The target is a DUF6985 domain-containing protein from Actinomycetes.

Target sequence: MTGTINFDYDTEYDLYVSDPVAVPQLGISSTTFRFEKELVDTAGLPRIRAAIDALRSSTTDLIVQATPYVYQLYKLYFDMADKYDWEQYLPDLPEAEVWNLVNEVGSWCTVVREDDHVLIAVECDVEWDVEHGMMMVYRDGATLVKVGSAAEAYTNVDGSIFGEEG

Starting nanobody, numbered sequentially rather than by an antibody scheme: QVQLVESGGGLVQPGGSLRLSCAASGSAISDLATGWYRQAPGEQRESVASMGTDGDTDYADSVKGRFTISRDNAKNTVALQMNSLKPEDTAVYYCHALTLIEERPAFYWGQGTQVTVSS

Modelled complex:
Amino acid sequence: MTGTINFDYDTEYDLYVSDPVAVPQLGISSTTFRFEKELVDTAGLPRIRAAIDALRSSTTDLIVQATPYVYQLYKLYFDMADKYDWEQYLPDLPEAEVWNLVNEVGSWCTVVREDDHVLIAVECDVEWDVEHGMMMVYRDGATLVKVGSAAEAYTNVDGSIFGEEG
Amino acid sequence: QVQLVESGGGLVQPGGSLRLSCAASGSAISDLATGWYRQAPGEQRESVASMGTDGDTDYADSVKGRFTISRDNAKNTVALQMNSLKPEDTAVYYCHALTLIEERPAFYWGQGTQVTVSS
């Protein structure tokens, strides 16, 4: 990746915020990486930068990798809505079309620490959960560890990507 | 903002009963479609019982005749009465709700309450 990513402290939100950067492997032309002050104390800026750089330089097609899990999440919400005759608000569509219901990938990205790992939660705006949204969580760069509601914990207790929240 | 808080879980012997309760805040329970999901270790979360805003109920085949969902509008709660409990009913039980905000779905989950059926 070119250039060193800069972080500025935003006093309004009490967070460090990166300059806008791309994550091409997720189709993101511009996003910001955000984290609390104590992440610098506990992980250090070099580890934070390394995780962001690894995500941005991944050779894996991150959209293709995430697609089956995004579809499983959508189907959970579709099935709940269908039980109440609300399917007119959530269309029944094939897996290949699930991204049509994702309004924005990476509105921002949250960086946190879990044990000895740096996690990056890519926050997404989705049609099926306008209040909370979706997150795709990557561990130590580009290792996908969760797809779920952005209101959930960053990882599942059983270590699955989709399923059992912590 | 709608919040859901479950209670009533615990340890019970096979054939026993438990009553789960879910207190809602931030919205009247009568305006919410509500229900219960459960998740056993290593399993996906599955629907157990649901109730529409009109009071219509639906149940998973595995619990029909044993579980009853009910709603108390005055207390702003939804409950799950679980009778004839079996070891396979062991799971974390989640209260959930959904509503429309400007004709778009909004979904809410409680924190879960553990139910363990063991002798």
């Amino acid at each position: 990746m070119t250039g060193t990513i800069n972080f500025d402290y935003d006093t309004e939100y009490d967070l460090y915020v990166s300059d806008p950067v791309a994550v091409p492997q997720l189709g993101i032309s511009s996003t910001t990486f955000r984290f609390e002050k104590e992440l610098v104390d506990t992980a250090g800026l070099p580890r934070i930068r390394a995780a962001i750089d690894a995500l941005r330089s991944s050779t894996t097609d991150l959209i293709v990798q995430a697609t089956p899990y995004v579809y499983q999440l959508y189907k959970l919400y579709f099935d709940m809505a269908d039980k109440y005759d609300w399917e007119q608000y959530l269309p029944d569509l094939p897996e290949a079309e699930v991204w049509n219901l994702v309004n924005e990938v990476g509105s921002w990205c949250t960086v946190v620490r879990e044990d000895d790992h740096v996690l990056i939660a890519v926050e997404c705006d989705v049609e099926w959960d306008v209040e909370h949204g979706m997150m795709m969580v990557y561990r130590d760069g580009a290792t996908l560890v969760k797809v779920g509601s952005a209101a959930e914990a960053y990882t599942n207790v059983d270590g699955s990507i989709f399923g059992e929240e912590g | 903002q709608v919040q859901l808080v479950e209670s009533g879980g615990g340890l019970v012997q096979p054939g026993g009963s438990l009553r789960l309760s879910c207190a809602a805040s931030g919205s009247a329970i009568s305006d919410l479609a509500t229900g219960w999901y459960r998740q056993a270790p290593g399993e996906q979360r599955e629907s157990v019982a649901s109730m529409g805003t009109d009071g219509d109920t639906d149940y998973a085949d595995s619990v029909k005749g044993r579980f009853t969902i009910s709603r108390d509008n005055a207390k702003n709660t939804v409950a799950l009465q679980m009778n004839s409990l079996k070891p396979e009913d062991t799971a974390v039980y989640y209260c959930h709700a959904l509503t429309l905000i400007e004709e778009r779905p909004a979904f809410y989950w409680g924190q879960g309450t553990q139910v363990t059926v063991s002798s």

All structures and changes in binding described here were computed, not measured.

## Trial 1: T99V and L100G

The first trial paired T99V with L100G in the binder's CDR3 loop, and computed binding went down. L100 had rested against the target's W86 and Y89, while T99 only grazed W86. The variant could not be placed on the target with confidence. Losing the leucine side chain was a plausible cause, but neither substitution was tested alone. The starting design remained the baseline.

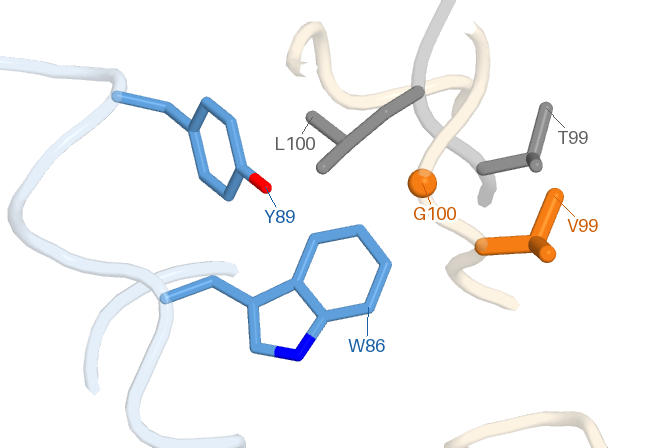
T99V and L100G near target W86 and Y89, with old side chains in gray, new ones in orange and target residues in blue. Each close-up shows one of several predicted models, with close polar atoms joined by dashes; the text follows the consensus of the predictions, so the two can differ.

## Trial 2: L98Y

L98Y, also in CDR3, was predicted to weaken binding and was dropped. The leucine had nestled among the target's M80, Y84 and W86. No reliable bound structure emerged with tyrosine, whose rigid ring may have been too bulky for this spot.

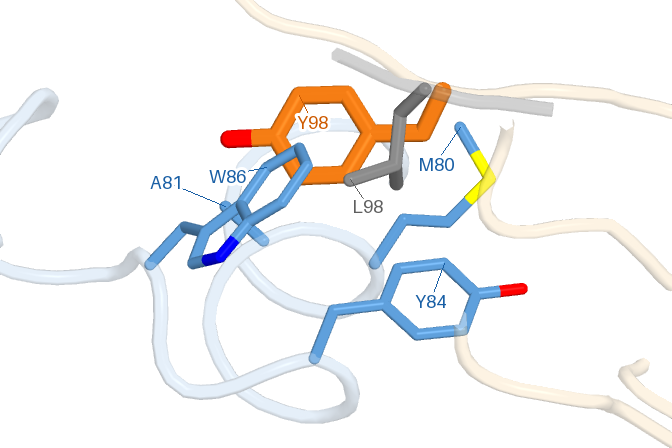
L98Y with target M80, A81, Y84 and W86.

## Trial 3: L98D

L98D was likewise predicted to be deleterious, so leucine stayed. The binding geometry was again uncertain, but a short, charged side chain probably made a poor partner for the largely nonpolar surface of target M80, Y84 and W86.

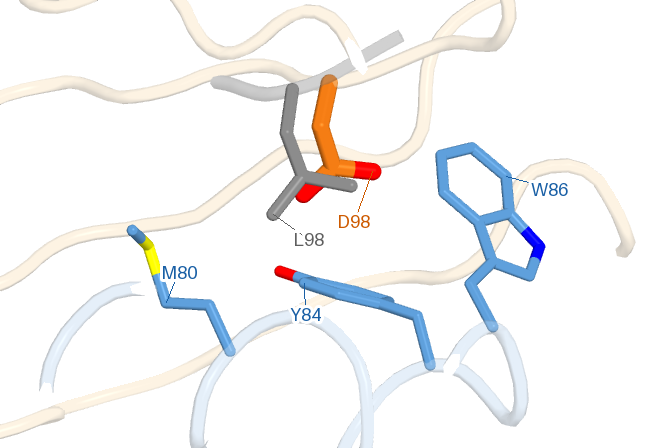
L98D beside target M80, Y84 and W86.

## Trial 4: P105L

With P105L in CDR3, computed binding went up. Proline had touched the target's Y89 and L90. Leucine kept both contacts, reached W86 and formed a backbone-to-backbone hydrogen bond with target V130. Elsewhere, binder S50 gained contact with target K83.

Leucine offers a longer hydrophobic side chain and the backbone NH that proline lacks, and either could have helped. This design became the baseline.

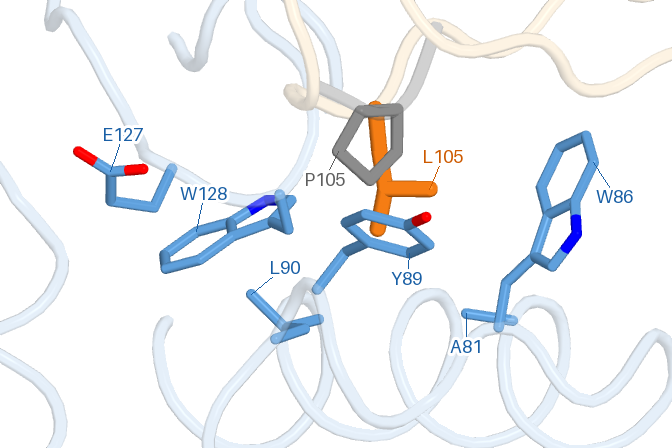
P105L among target A81, W86, Y89, L90, E127 and W128.

## Trial 5: L105Q

L105Q was predicted to weaken binding greatly, and leucine was retained. The variant had no dependable placement on the target. Glutamine can make the same backbone hydrogen bonds as leucine, which suggests that the hydrophobic contact with target W86, Y89 and L90 mattered in its own right.

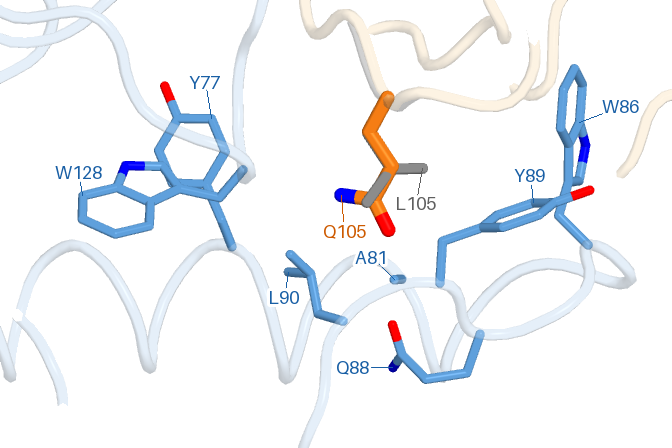
L105Q with nearby target residues, including W86, Y89 and L90.

## Trial 6: S50R and L100V

Combining S50R in CDR2 with L100V in CDR3 gave a design expected to be a weaker binder. Arginine touched target K83 and Y84, as serine had, but brought its positive charge close to that of K83. Valine still met target W86 and Y89, while binder H96 lost contact with target Y84. Charge repulsion, the shorter side chain at 100 or both could have been responsible. Neither substitution was kept.

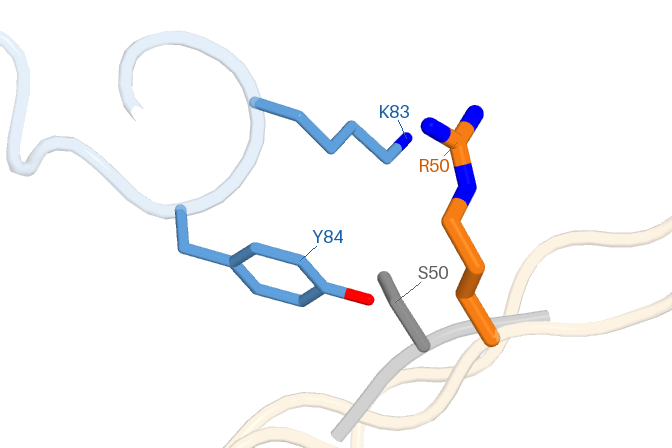
S50R next to target K83 and Y84.

## Trial 7: F107Y

F107Y in CDR3 was predicted to be about neutral. Phenylalanine had lain against target Y77 and M80, with its backbone hydrogen-bonded to H132. Tyrosine preserved these interactions, added contacts with target W128 and D129, and hydrogen-bonded to the Y77 backbone, while binder S50 lost touch with target K83. The new bond may only have repaid the cost of taking a hydroxyl out of water. The baseline was unchanged.

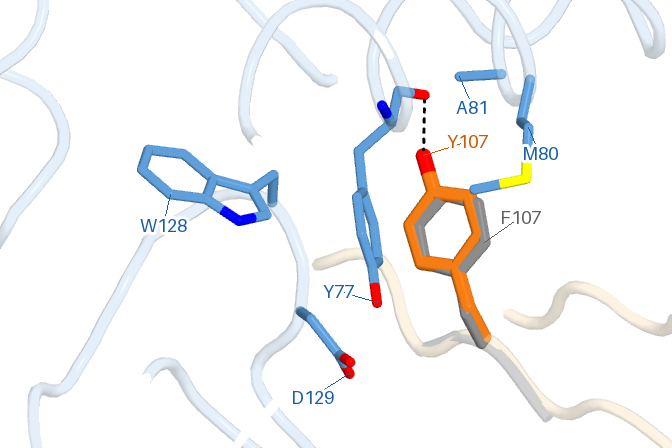
F107Y among target Y77, M80, A81, W128 and D129.

## Trial 8: L98M

L98M left computed binding roughly where it was and was not adopted. In this baseline, leucine contacted target Y84 and W86. Methionine reached M80 and A81 as well, although the contact between binder S50 and target K83 disappeared. A flexible, nonpolar side chain seemed acceptable here, but touching more residues brought no clear advantage.

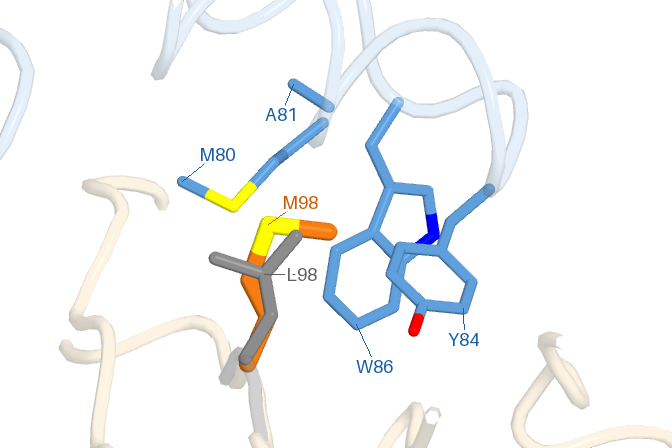
L98M with target M80, A81, Y84 and W86.

## Trial 9: Y108K

Computed binding went down with Y108K in CDR3, so tyrosine stayed. Its ring had leaned on the target's E131 and H132. Lysine might have been expected to pair with the glutamate, but it made no lasting target contact, and binder H96 also lost contact with target M80. A broad ring apparently suited this surface better than a mobile positive charge.

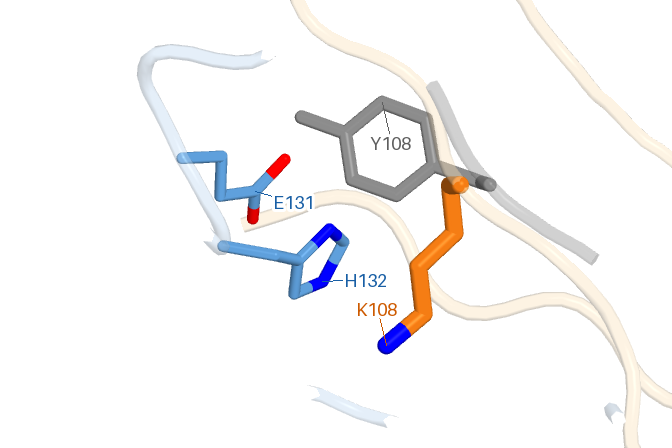
Y108K beside target E131 and H132.

## Trial 10: F107H

F107H was predicted to strengthen binding greatly, giving a new baseline. Histidine kept phenylalanine's contacts with target Y77 and M80 and the backbone hydrogen bond to H132. It also touched target D129, bonded to it through the binder's backbone, and hydrogen-bonded to the backbone of target W128. The smaller ring may have positioned its polar atoms better than tyrosine could.

Elsewhere, binder I101 gained contact with target V130. The gain came despite the loss of binder T34's backbone hydrogen bond to target Y84, and of the contacts from binder S50 and H96 to target K83 and M80, respectively.

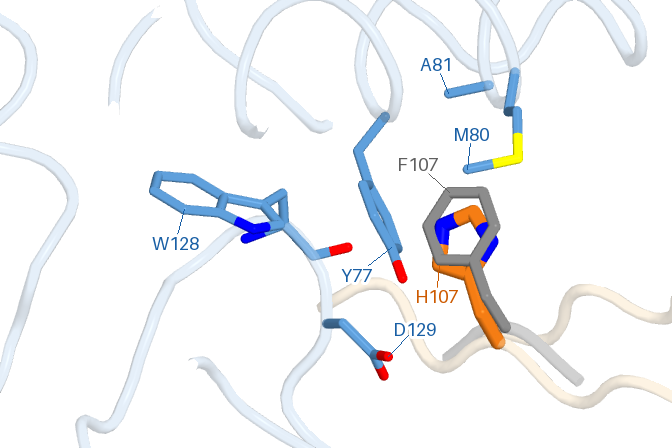
F107H among target Y77, M80, A81, W128 and D129.

## Trial 11: L98Y

On the baseline carrying P105L and F107H, L98Y was expected to give a far weaker binder. Tyrosine retained leucine's contacts with target A81, Y84 and W86 and added M80. Binder D58 gained a salt bridge to target K83 and binder H96 met target M80 again, while binder Y108 lost a hydrogen bond to target E131. These contacts did not readily explain so large a drop, though crowding by the ring was possible. Leucine was kept.

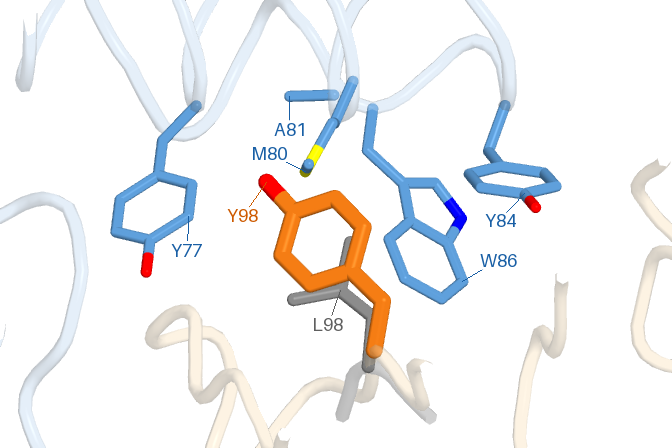
L98Y with target Y77, M80, A81, Y84 and W86.

## Trial 12: T34S and G52M

Together, T34S in CDR1 and G52M in CDR2 were predicted to be beneficial, and both entered the baseline. Binder position 34 only brushed target Y84 before and after. Glycine 52 had made no consistent contact, whereas methionine settled against Y84. The extra cover for this aromatic ring was a plausible explanation, although the effects of the two substitutions could not be separated.

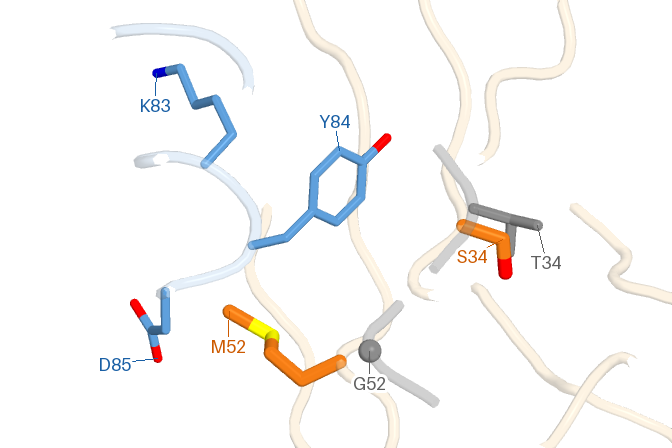
T34S and G52M near target K83, Y84 and D85.

## Trial 13: L100Q

L100Q in CDR3 was predicted to weaken binding and was discarded. Like leucine, glutamine contacted target W86 and Y89. It even added a hydrogen bond to Y89, and binder L105 regained a contact with target W86. The likely drawback was the cost of partly burying a polar amide against two aromatic rings.

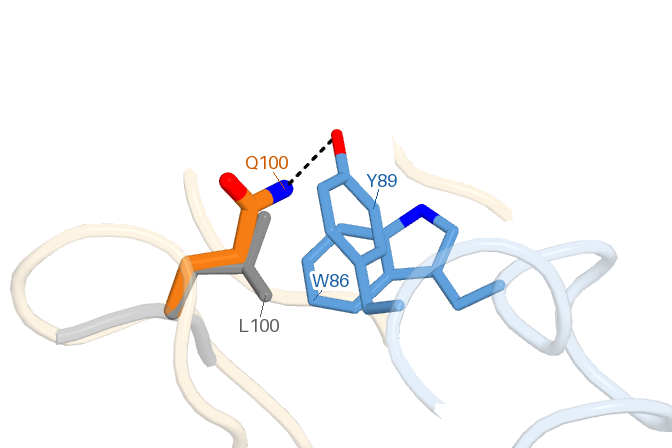
L100Q beside target W86 and Y89.

## Trial 14: T53I

Computed binding was essentially unchanged by T53I in CDR2, and threonine remained. Both side chains touched target W86. Isoleucine found no new partner, suggesting that extra hydrophobicity had little to offer here.

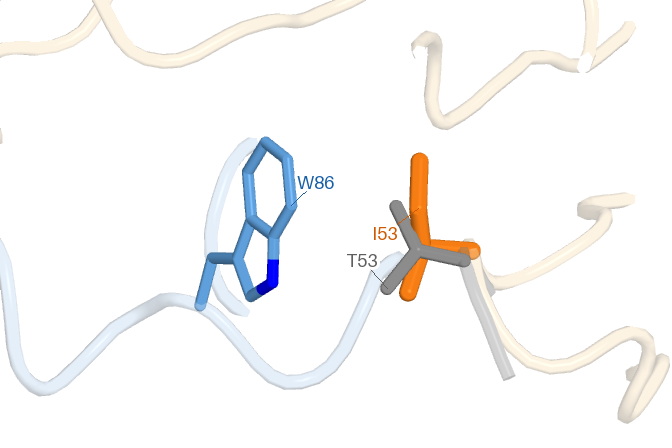
T53I next to target W86.

## Trial 15: L98I

L98I was predicted to be roughly neutral and was not carried forward. Isoleucine met the same target residues as leucine: A81, Y84 and W86. As with methionine, the site appeared to tolerate a different shape when size and nonpolar character were similar.

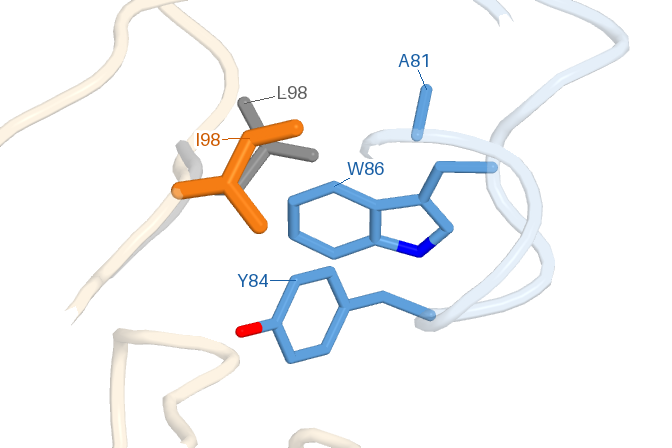
L98I with target A81, Y84 and W86.

## The resulting design

The best design was the one from trial 12, carrying T34S, G52M, P105L and F107H. It was expected to be a far stronger binder than the starting nanobody, and its interface was modelled with confidence.

Final sequence: QVQLVESGGGLVQPGGSLRLSCAASGSAISDLASGWYRQAPGEQRESVASMMTDGDTDYADSVKGRFTISRDNAKNTVALQMNSLKPEDTAVYYCHALTLIEERLAHYWGQGTQVTVSS

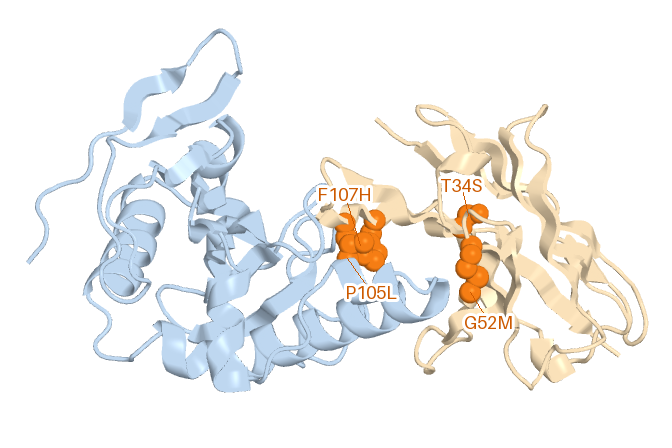
The final complex, with the target in pale blue, the binder in pale orange and side chains that differ from the start as orange spheres.

## What the predictions favored

CDR3 carried most of the modelled interface. Against the target's aromatic patch of Y84, W86 and Y89, the predictions favored medium-sized nonpolar side chains: leucine at binder positions 100 and 105, and leucine, isoleucine or methionine at 98. Methionine at 52, introduced with serine at 34, extended the binder's contact with this patch.

Along the target loop from E127 to H132, well-placed polar groups were preferred. Histidine at binder position 107 combined ring contacts with hydrogen bonds to this loop, and tyrosine at 108 engaged target E131. Binder R104 formed a salt bridge with target E127, though it was never varied.

The predictions argued against tyrosine or aspartate at binder position 98, glutamine at 100 or 105, and lysine at 108. Shrinking position 100 and placing a positive charge near target K83 also looked unfavorable, but both were tested only alongside another substitution. Additional contacts alone did not guarantee better computed binding, and new hydrogen bonds accompanied gains only where the hydrophobic patch kept its nonpolar partners.